Side-chain swaps in an antibody Fv against a bacterial LysR-type protein

The target, a bacterial HTH lysR-type domain-containing protein or one domain of it: MEGLEIHCKVWLEREGKVVFGRGRLELLKGIQEYGSLAETARHLGMSYRAAWGRLKSSEDRLGLKLVEKVAGRGRGQRLNLTPLSQKLLQAFEELEQELTALLAARKARFDQHLDSLNNPIC

The starting antibody Fv: VH: EVQLQQSGAELVRAGSSVKMSCKASGYTSTSYTINWVKQRPGQGLEWIGYIRIKYGWTKYNEKFKGKTTLTVDKSSSTAYMQLRSLTSEDSAVYFCARLDLSSPSLALDYWGQGTTLTVSS VL: DIQMTQTTSSLSASLGDRVTISCRASQDIIEFLNWYQQKPDGTVKLLIYYASSLQSGVPSRFSGSGSGTDYSLTISNLEQEDIATYFCQQSYLRPWTFGGGTKLEIK

Structure prediction before any mutation:
Amino acid sequence: MEGLEIHCKVWLEREGKVVFGRGRLELLKGIQEYGSLAETARHLGMSYRAAWGRLKSSEDRLGLKLVEKVAGRGRGQRLNLTPLSQKLLQAFEELEQELTALLAARKARFDQHLDSLNNPIC
Amino acid sequence: EVQLQQSGAELVRAGSSVKMSCKASGYTSTSYTINWVKQRPGQGLEWIGYIRIKYGWTKYNEKFKGKTTLTVDKSSSTAYMQLRSLTSEDSAVYFCARLDLSSPSLALDYWGQGTTLTVSS
Amino acid sequence: DIQMTQTTSSLSASLGDRVTISCRASQDIIEFLNWYQQKPDGTVKLLIYYASSLQSGVPSRFSGSGSGTDYSLTISNLEQEDIATYFCQQSYLRPWTFGGGTKLEIK
Repeated sequence: MEGLEIHCKVWLEREGKVVFGRGRLELLKGIQEYGSLAETARHLGMSYRAAWGRLKSSEDRLGLKLVEKVAGRGRGQRLNLTPLSQKLLQAFEELEQELTALLAARKARFDQHLDSLNNPIC
Repeated sequence: EVQLQQSGAELVRAGSSVKMSCKASGYTSTSYTINWVKQRPGQGLEWIGYIRIKYGWTKYNEKFKGKTTLTVDKSSSTAYMQLRSLTSEDSAVYFCARLDLSSPSLALDYWGQGTTLTVSS
Repeated sequence: DIQMTQTTSSLSASLGDRVTISCRASQDIIEFLNWYQQKPDGTVKLLIYYASSLQSGVPSRFSGSGSGTDYSLTISNLEQEDIATYFCQQSYLRPWTFGGGTKLEIK
């Protein structure tokens, strides 16, 4: 099966509802980089309302604050990640890396199964 | 070419602190961690911890958590390791090494040349 | 912590030989096992990752194998430049841990 690649997605659920995953991870990473939900939403190609809704739903479902307002330099409030949300991002990044490494390590086994479909009696 | 250049050898007194550096070059991405590894003379290697260059996140081997502080200067792509309350047990060669987060290898693919620390009484 | 054991601390071999270096983990590490080479001048480089995947730029005379708790590095057709100390390392659980090393010398 030439050119096939194995990919996975991973997310966290509580009581059957998504509380965190790749999309929310990108949202939080953008807030850390830009200090602004609006700027982050623009970079991700989503409306401010959609970004706010996703952030709020994760906070509600986790029971934790993920961002906090701080006095910024210049003319506005700045958003920072809470210490808990930074730990969550770090943990999720490690999980994704470990899963990607496992899938790469297991690719040869998967290809052997596909080869048996192409070569049924060898 | 990817390179990790470490600061020069250090000779310091017991009880003091030292801060050594690891400068990354040849990288076009910030998607990596810098890991630190201790090697005492004639002995094996110990993983100390990592720092995520872009975000400053750290993870420590619990054995070193009270001994070490990892920091980064993002603008110069330079990672730092500070060791405090030095004793003769801290005399070692200290390596920095890269983990490329865009690679699925989970391995330290590039190593610095090492910084030799000698702690005198 | 996962303990990594290399029972052979030094090994002597002749040029052209095939040598095998063993590494044992204290628990199943499901092939999250890397091999590193440390030259006499102290420089370290990655040889093998995922127990058997050859790092780019590493000669094909190096190969890795193993599963579960038992792993090995094989060097075929030994060359002078292969004089080094070889370390295994697990990347399954933090803290990541290394074997004690196997020093390879040429007779």

Residues prefixed H: or L: belong to the antibody's heavy or light chain, and those without a prefix belong to the target. Numbering runs sequentially along each chain and follows no antibody scheme. Nothing was measured in a laboratory: every structure and every outcome here was computed.

The starting Fv sat on a helical surface, mainly the stretch from Gln86 to Arg106. CDR-H2 covered its polar end, where H:Tyr50 and H:Trp57 made hydrogen bonds and H:Arg52 and H:Lys59 paired with Glu93 and Glu94. The same loop reached Lys29, Gln32 and Glu33 on another helix. CDR-H3 and the light chain covered the more nonpolar patch around Ala101, Leu102, Ala104 and Ala105. On either side of that patch, L:Arg94 formed salt bridges with Glu94 and Glu98, and L:Glu31 formed one with Arg106. Each mutant was built on the current lead, the best design up to that point, and compared with it.

1. The first mutant combined H:p.Ile53Val in CDR-H2 with L:p.Tyr50Ile in CDR-L2. H:Ile53 had no consistent contact with the target, while L:Tyr50 lay against Ala101 and Ala105. The pair was predicted to stabilize the complex, and this mutant became the current lead. H:Val53 also stayed clear of the target, and L:Ile50 touched only Ala105. A compact aliphatic group may suit this alanine-rich surface better than a bulky phenol, but the contacts showed no gain, and neither swap was tested alone.

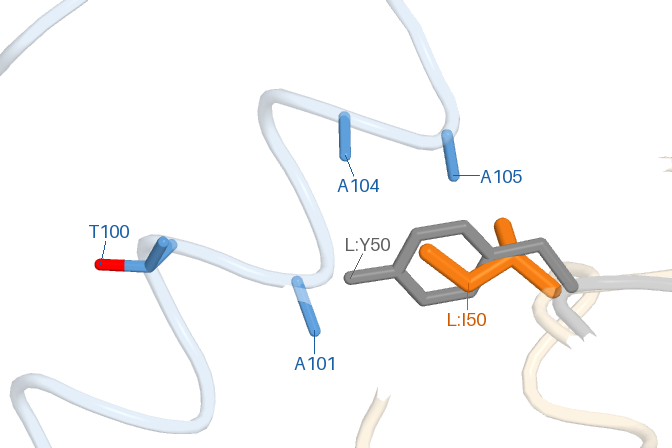
L:p.Tyr50Ile near Ala101, Ala104 and Ala105, with the old side chain in gray, the new one in orange and target residues in blue. The close-ups each come from a single predicted structure, whose polar contacts are dashed; the discussion ignores those that don't recur across predictions.

2. H:p.Pro104Ile replaced a CDR-H3 proline that rested on Thr100 and Ala104. The swap was predicted to destabilize the complex greatly and was discarded. Isoleucine touched the same two residues, so the contacts did not explain the loss. Proline restricts the backbone, and one possibility is that the loop gave up this restraint without gaining an interaction in return.

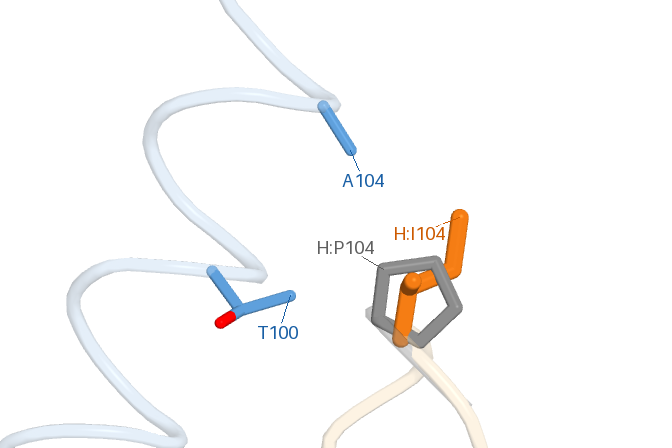
H:p.Pro104Ile beside Thr100 and Ala104.

3. H:p.Lys59Ser in CDR-H2 was paired with L:p.Ile50Tyr, which restored the original CDR-L2 residue. H:Lys59 had lain along Glu94 and formed a salt bridge with it, and L:Ile50 had contacted Ala105. The prediction was a less stable complex, so the current lead stood. H:Ser59 only grazed Gln90 and Glu94, L:Tyr50 still met Ala105, and H:Trp57 picked up a contact with Glu93. Serine is short and uncharged, making the lost salt bridge a plausible cause, although the returning tyrosine may have contributed.

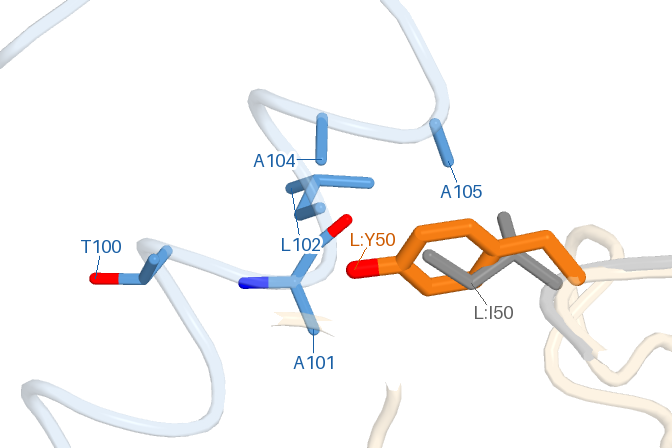
L:p.Ile50Tyr near Ala101, Ala104 and Ala105.

4. This mutant carried H:p.Leu106His in CDR-H3 and L:p.Ile30Gln in CDR-L1. H:Leu106 had nestled against Gln97, Glu98 and Ala101, whereas L:Ile30 only brushed Leu102 and Arg106. Together the swaps were predicted to destabilize the complex severely, and the mutant was dropped. The Fv could not be placed on the target with confidence, leaving no new contacts to interpret. Both swaps traded a hydrophobic side chain for a polar one, but the loss could not be assigned to either.

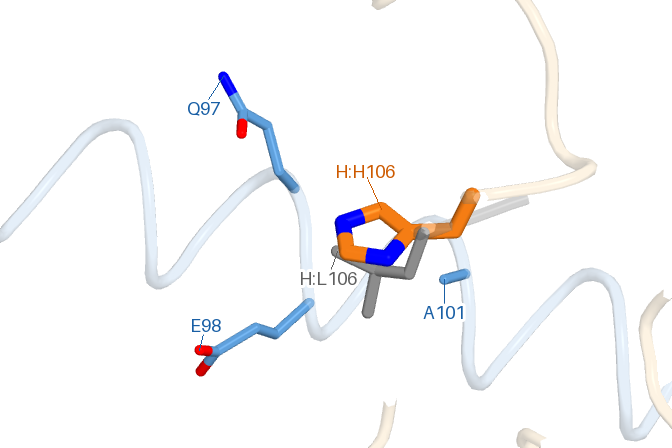
H:p.Leu106His with Gln97, Glu98 and Ala101.

5. L:p.Ile50Val shortened the residue resting on Ala105, and L:p.Arg94Gly removed the CDR-L3 side chain that bridged to Glu94 and Glu98. This combination was predicted to destabilize the complex and was not kept. Valine preserved the Ala105 contact, but glycine made no lasting contact at all. Losing a positive charge between two glutamates seemed the likelier cause, though the smaller valine or a more flexible CDR-L3 could also have mattered.

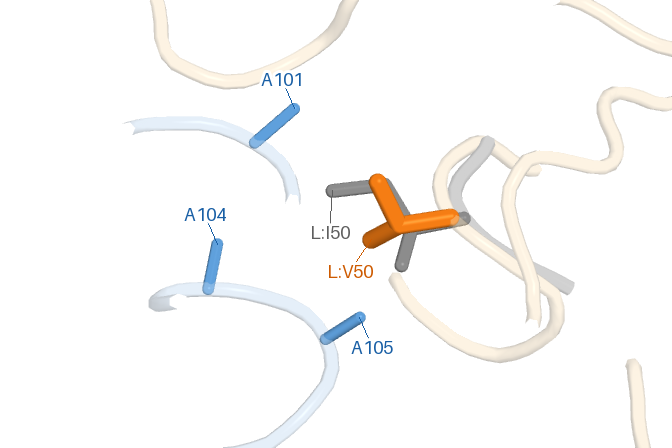
L:p.Ile50Val near Ala101, Ala104 and Ala105.

6. H:p.Pro104Arg came with L:p.Phe32Ile in CDR-L1. The proline had touched Thr100 and Ala104, and the phenylalanine had covered Ala101 and Leu102. The two swaps were predicted to stabilize the complex, and both passed into the current lead. H:Arg104 kept the Thr100 contact and reached a loop near the target's N-terminus, lying against Glu5 and hydrogen bonding to His7 and the backbone of Ile6. L:Ile32 retained only Ala101, while L:Ile30 settled onto Leu102. H:Trp57 gained Glu93, and H:Lys59 packed less against Glu94 but kept its salt bridge. Arginine's length and hydrogen-bond donors probably supplied what isoleucine at this position could not, although the share due to L:Ile32 was unknown.

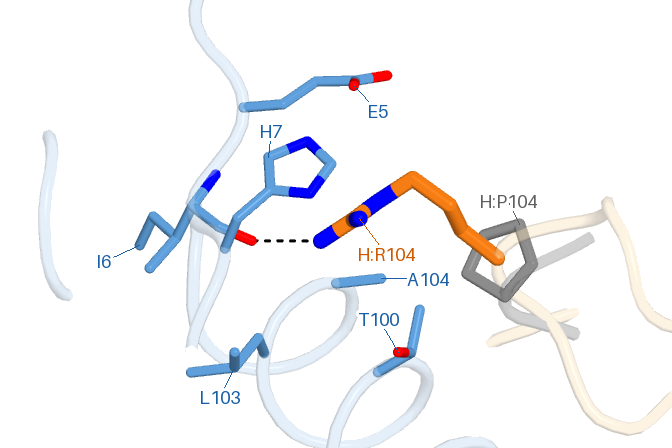
H:p.Pro104Arg with Glu5, Ile6, His7, Thr100 and Ala104.

7. Two CDR-H3 swaps, H:p.Ser103Gln and H:p.Leu106His, were made together. The serine had skimmed Gln97 and Thr100, and the leucine had contacted Gln97, Glu98 and Ala101. Predicted stability was essentially unchanged, and the current lead was retained. H:Gln103 found no regular partner, while H:His106 held Gln97 and Ala101 but lost Glu98. Histidine could therefore be accommodated here, unlike in mutant 4. The added hold of H:Arg104 may have helped, but the accompanying swap also differed.

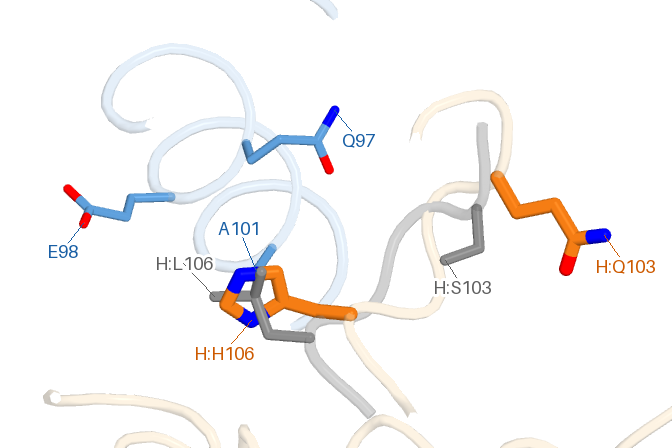
H:p.Leu106His and H:p.Ser103Gln near Gln97, Glu98 and Ala101.

8. H:p.Arg52Gln in CDR-H2 was combined with H:p.Leu106Tyr. H:Arg52 had lain against Glu93 and formed a salt bridge with it, while also sitting near the like charge of Lys29. H:Leu106 had occupied its spot by Gln97, Glu98 and Ala101. A large destabilization of the complex was predicted, and neither swap was kept. No reliable binding arrangement emerged. The Glu93 salt bridge may have been worth more than any relief from Lys29, or tyrosine may have been too large for the space over Ala101.

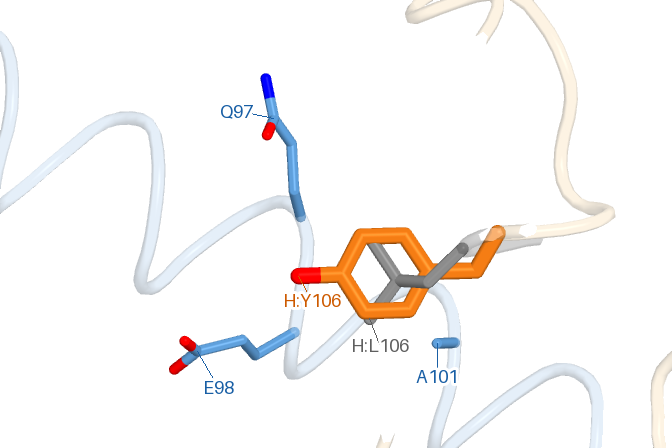
H:p.Leu106Tyr with Gln97, Glu98 and Ala101.

9. H:p.Leu101Ile altered a CDR-H3 residue that leaned on Gln97 and hydrogen bonded to it through the backbone. The swap was predicted to leave the complex about as stable as before, so leucine stayed. Isoleucine touched both Glu93 and Gln97, but the backbone hydrogen bond was no longer seen. These changes may have offset each other, and the position appeared to accept either aliphatic isomer.

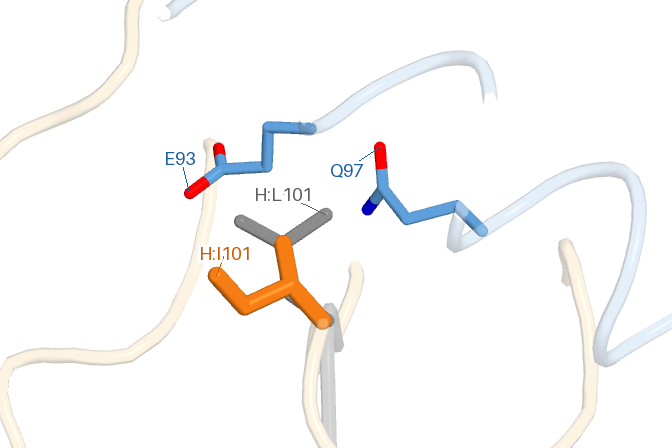
H:p.Leu101Ile beside Glu93 and Gln97.

10. H:p.Leu101Thr and H:p.Arg104Leu both lay in CDR-H3. H:Leu101 had engaged Gln97, and H:Arg104 had engaged Glu5, Ile6, His7 and Thr100. The mutant was predicted to destabilize the complex sharply and was set aside. Its position on the target was too uncertain for contacts to be read. A leucine side chain cannot reproduce arginine's hydrogen bonds, which offered one explanation, and the smaller, more polar threonine may also have weakened packing on Gln97.

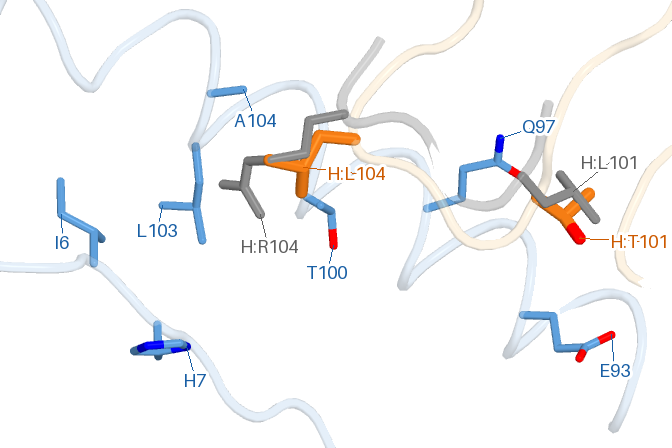
H:p.Arg104Leu and H:p.Leu101Thr with Ile6, His7, Gln97 and Thr100.

11. L:p.Ile30Gln was made alone, at a CDR-L1 residue that now rested on Leu102. It was predicted to stabilize the complex and joined the current lead. Glutamine gave up the Leu102 contact and hydrogen bonded to Arg106, while L:Ile50 gained a contact with Ala104. An amide that accepts a hydrogen bond from arginine seemed to suit this edge of the site better than a hydrocarbon. Both swaps of mutant 4 had now been tolerated in other settings, suggesting that their effects depended on the residues around them.

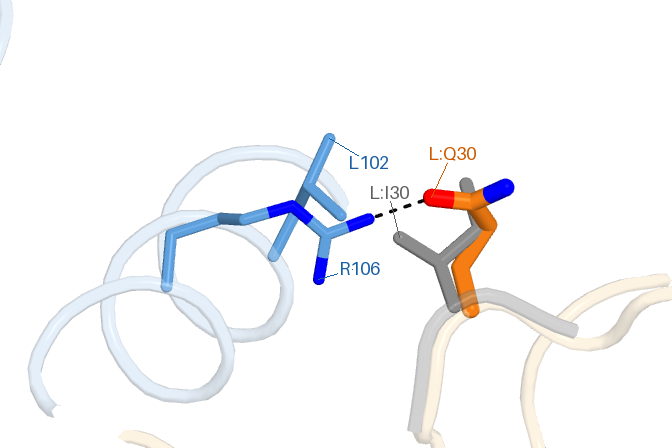
L:p.Ile30Gln beside Leu102 and Arg106.

12. H:p.Tyr50Leu and H:p.Lys59Ile changed two CDR-H2 residues facing Glu94. The tyrosine had packed against Glu94 and hydrogen bonded to it and to Gln90, and the lysine had supplied a salt bridge. The predicted effect was to destabilize the complex strongly, leaving the current lead in place. H:Leu50 lost steady contact, and H:Ile59 scarcely reached Gln90 and Glu94. H:Trp57 also lost its hydrogen bond to Gln86, and L:Arg94 its packing on Glu94. Removing two polar partners from one glutamate probably loosened the surrounding network.

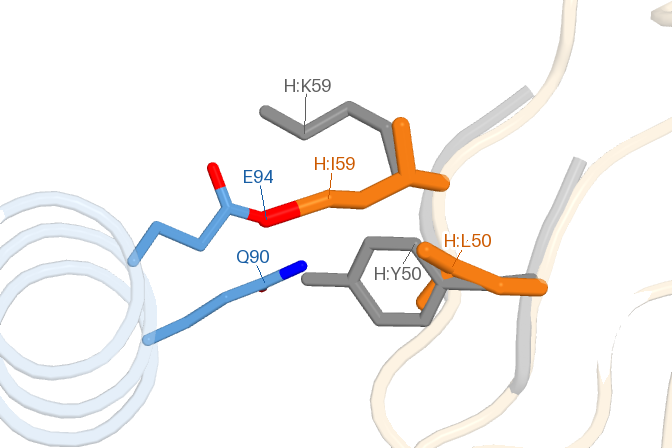
H:p.Lys59Ile and H:p.Tyr50Leu with Gln90 and Glu94.

13. H:p.Trp57Leu replaced the CDR-H2 tryptophan that hydrogen bonded to Gln86 and spread across Leu89, Gln90 and Glu93. On its own, this swap was predicted to destabilize the complex greatly, and it was rejected. Leucine merely touched Gln86. The broad indole ring, with its NH donor, apparently provided coverage and bonding that a smaller hydrophobic group could not.

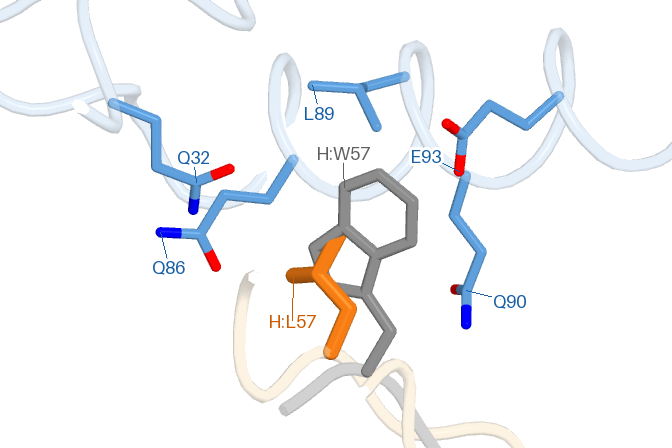
H:p.Trp57Leu with Gln86, Leu89, Gln90 and Glu93.

14. H:p.Tyr50Thr was paired with H:p.Leu106Met. The tyrosine had bonded to Gln90 and Glu94, and the leucine had contacted Gln97, Glu98 and Ala101. The complex was predicted to be destabilized, so the current lead held. H:Thr50 made no persistent contact, and H:Met106 kept only Gln97. H:Arg52 and L:Arg94 lost their packing on Glu93 and Glu94, respectively, while L:Gln30 gained Leu102. Threonine has a hydroxyl but was probably too short to stand in for tyrosine, and methionine's reduced coverage may have added to the cost.

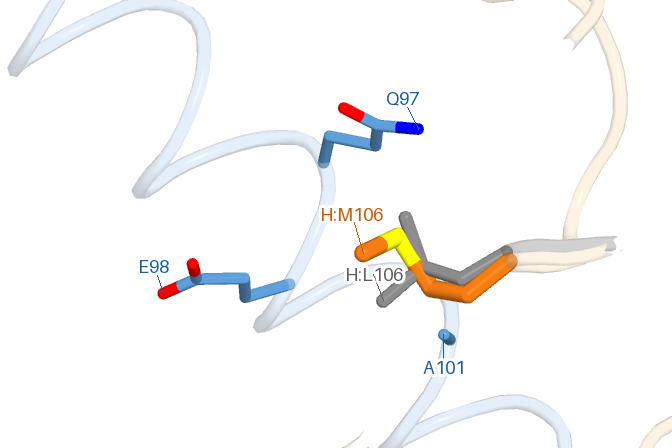
H:p.Leu106Met with Gln97, Glu98 and Ala101.

15. H:p.Leu101Tyr enlarged the residue lying against Gln97, and H:p.Arg104Gly removed the side chain that reached Glu5, Ile6, His7 and Thr100. These swaps were predicted to destabilize the complex severely and were not adopted. The modelling gave no trustworthy placement of the Fv. As in mutant 10, losing the arginine was a plausible cause, but H:Leu101 changed both times, so the two positions could not be separated.

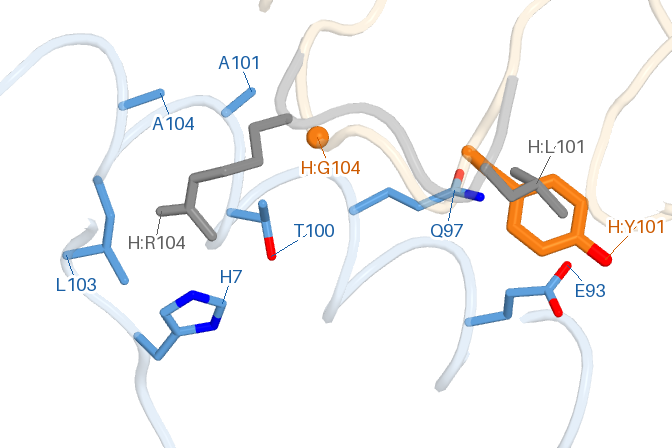
H:p.Arg104Gly and H:p.Leu101Tyr, overlaid on the earlier design's pose, with His7, Gln97 and Thr100.

The best design overall was mutant 11, which carried H:p.Ile53Val, H:p.Pro104Arg, L:p.Ile30Gln, L:p.Phe32Ile and L:p.Tyr50Ile. Its interface was modelled with confidence, and its complex was predicted to be far more stable than the starting one.

Its sequence: VH: EVQLQQSGAELVRAGSSVKMSCKASGYTSTSYTINWVKQRPGQGLEWIGYIRVKYGWTKYNEKFKGKTTLTVDKSSSTAYMQLRSLTSEDSAVYFCARLDLSSRSLALDYWGQGTTLTVSS VL: DIQMTQTTSSLSASLGDRVTISCRASQDIQEILNWYQQKPDGTVKLLIYIASSLQSGVPSRFSGSGSGTDYSLTISNLEQEDIATYFCQQSYLRPWTFGGGTKLEIK

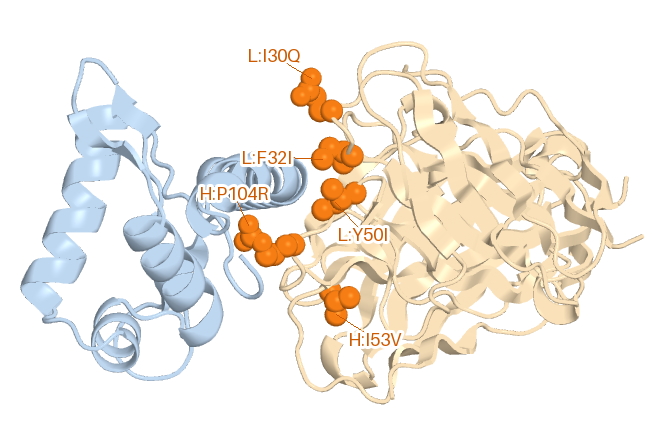
The whole final complex, with the target in pale blue, the Fv in pale orange and the side chains that differ from the start as orange spheres.

For this target, the predictions favored large aromatics and positive charges along the polar end of the helix. H:Trp57 over Gln86 to Glu93 had the clearest support, from a single swap. Paired swaps also pointed to H:Tyr50 at Gln90 and Glu94, H:Arg52 at Glu93, H:Lys59 at Glu94, and L:Arg94 at Glu94 and Glu98. Between Gln97 and Ala105, the favored designs used medium-sized aliphatic residues: H:Leu101 (or isoleucine), H:Leu106, L:Ile32 and L:Ile50. At the edges they used long polar side chains, with H:Arg104 reaching the Glu5 to His7 loop, L:Gln30 bonding to Arg106, and L:Glu31 pairing with Arg106 and Arg109. The predictions argued against shrinking the two CDR-H2 aromatics, removing the charges that face the glutamates, or replacing H:Arg104 with a side chain that cannot form hydrogen bonds.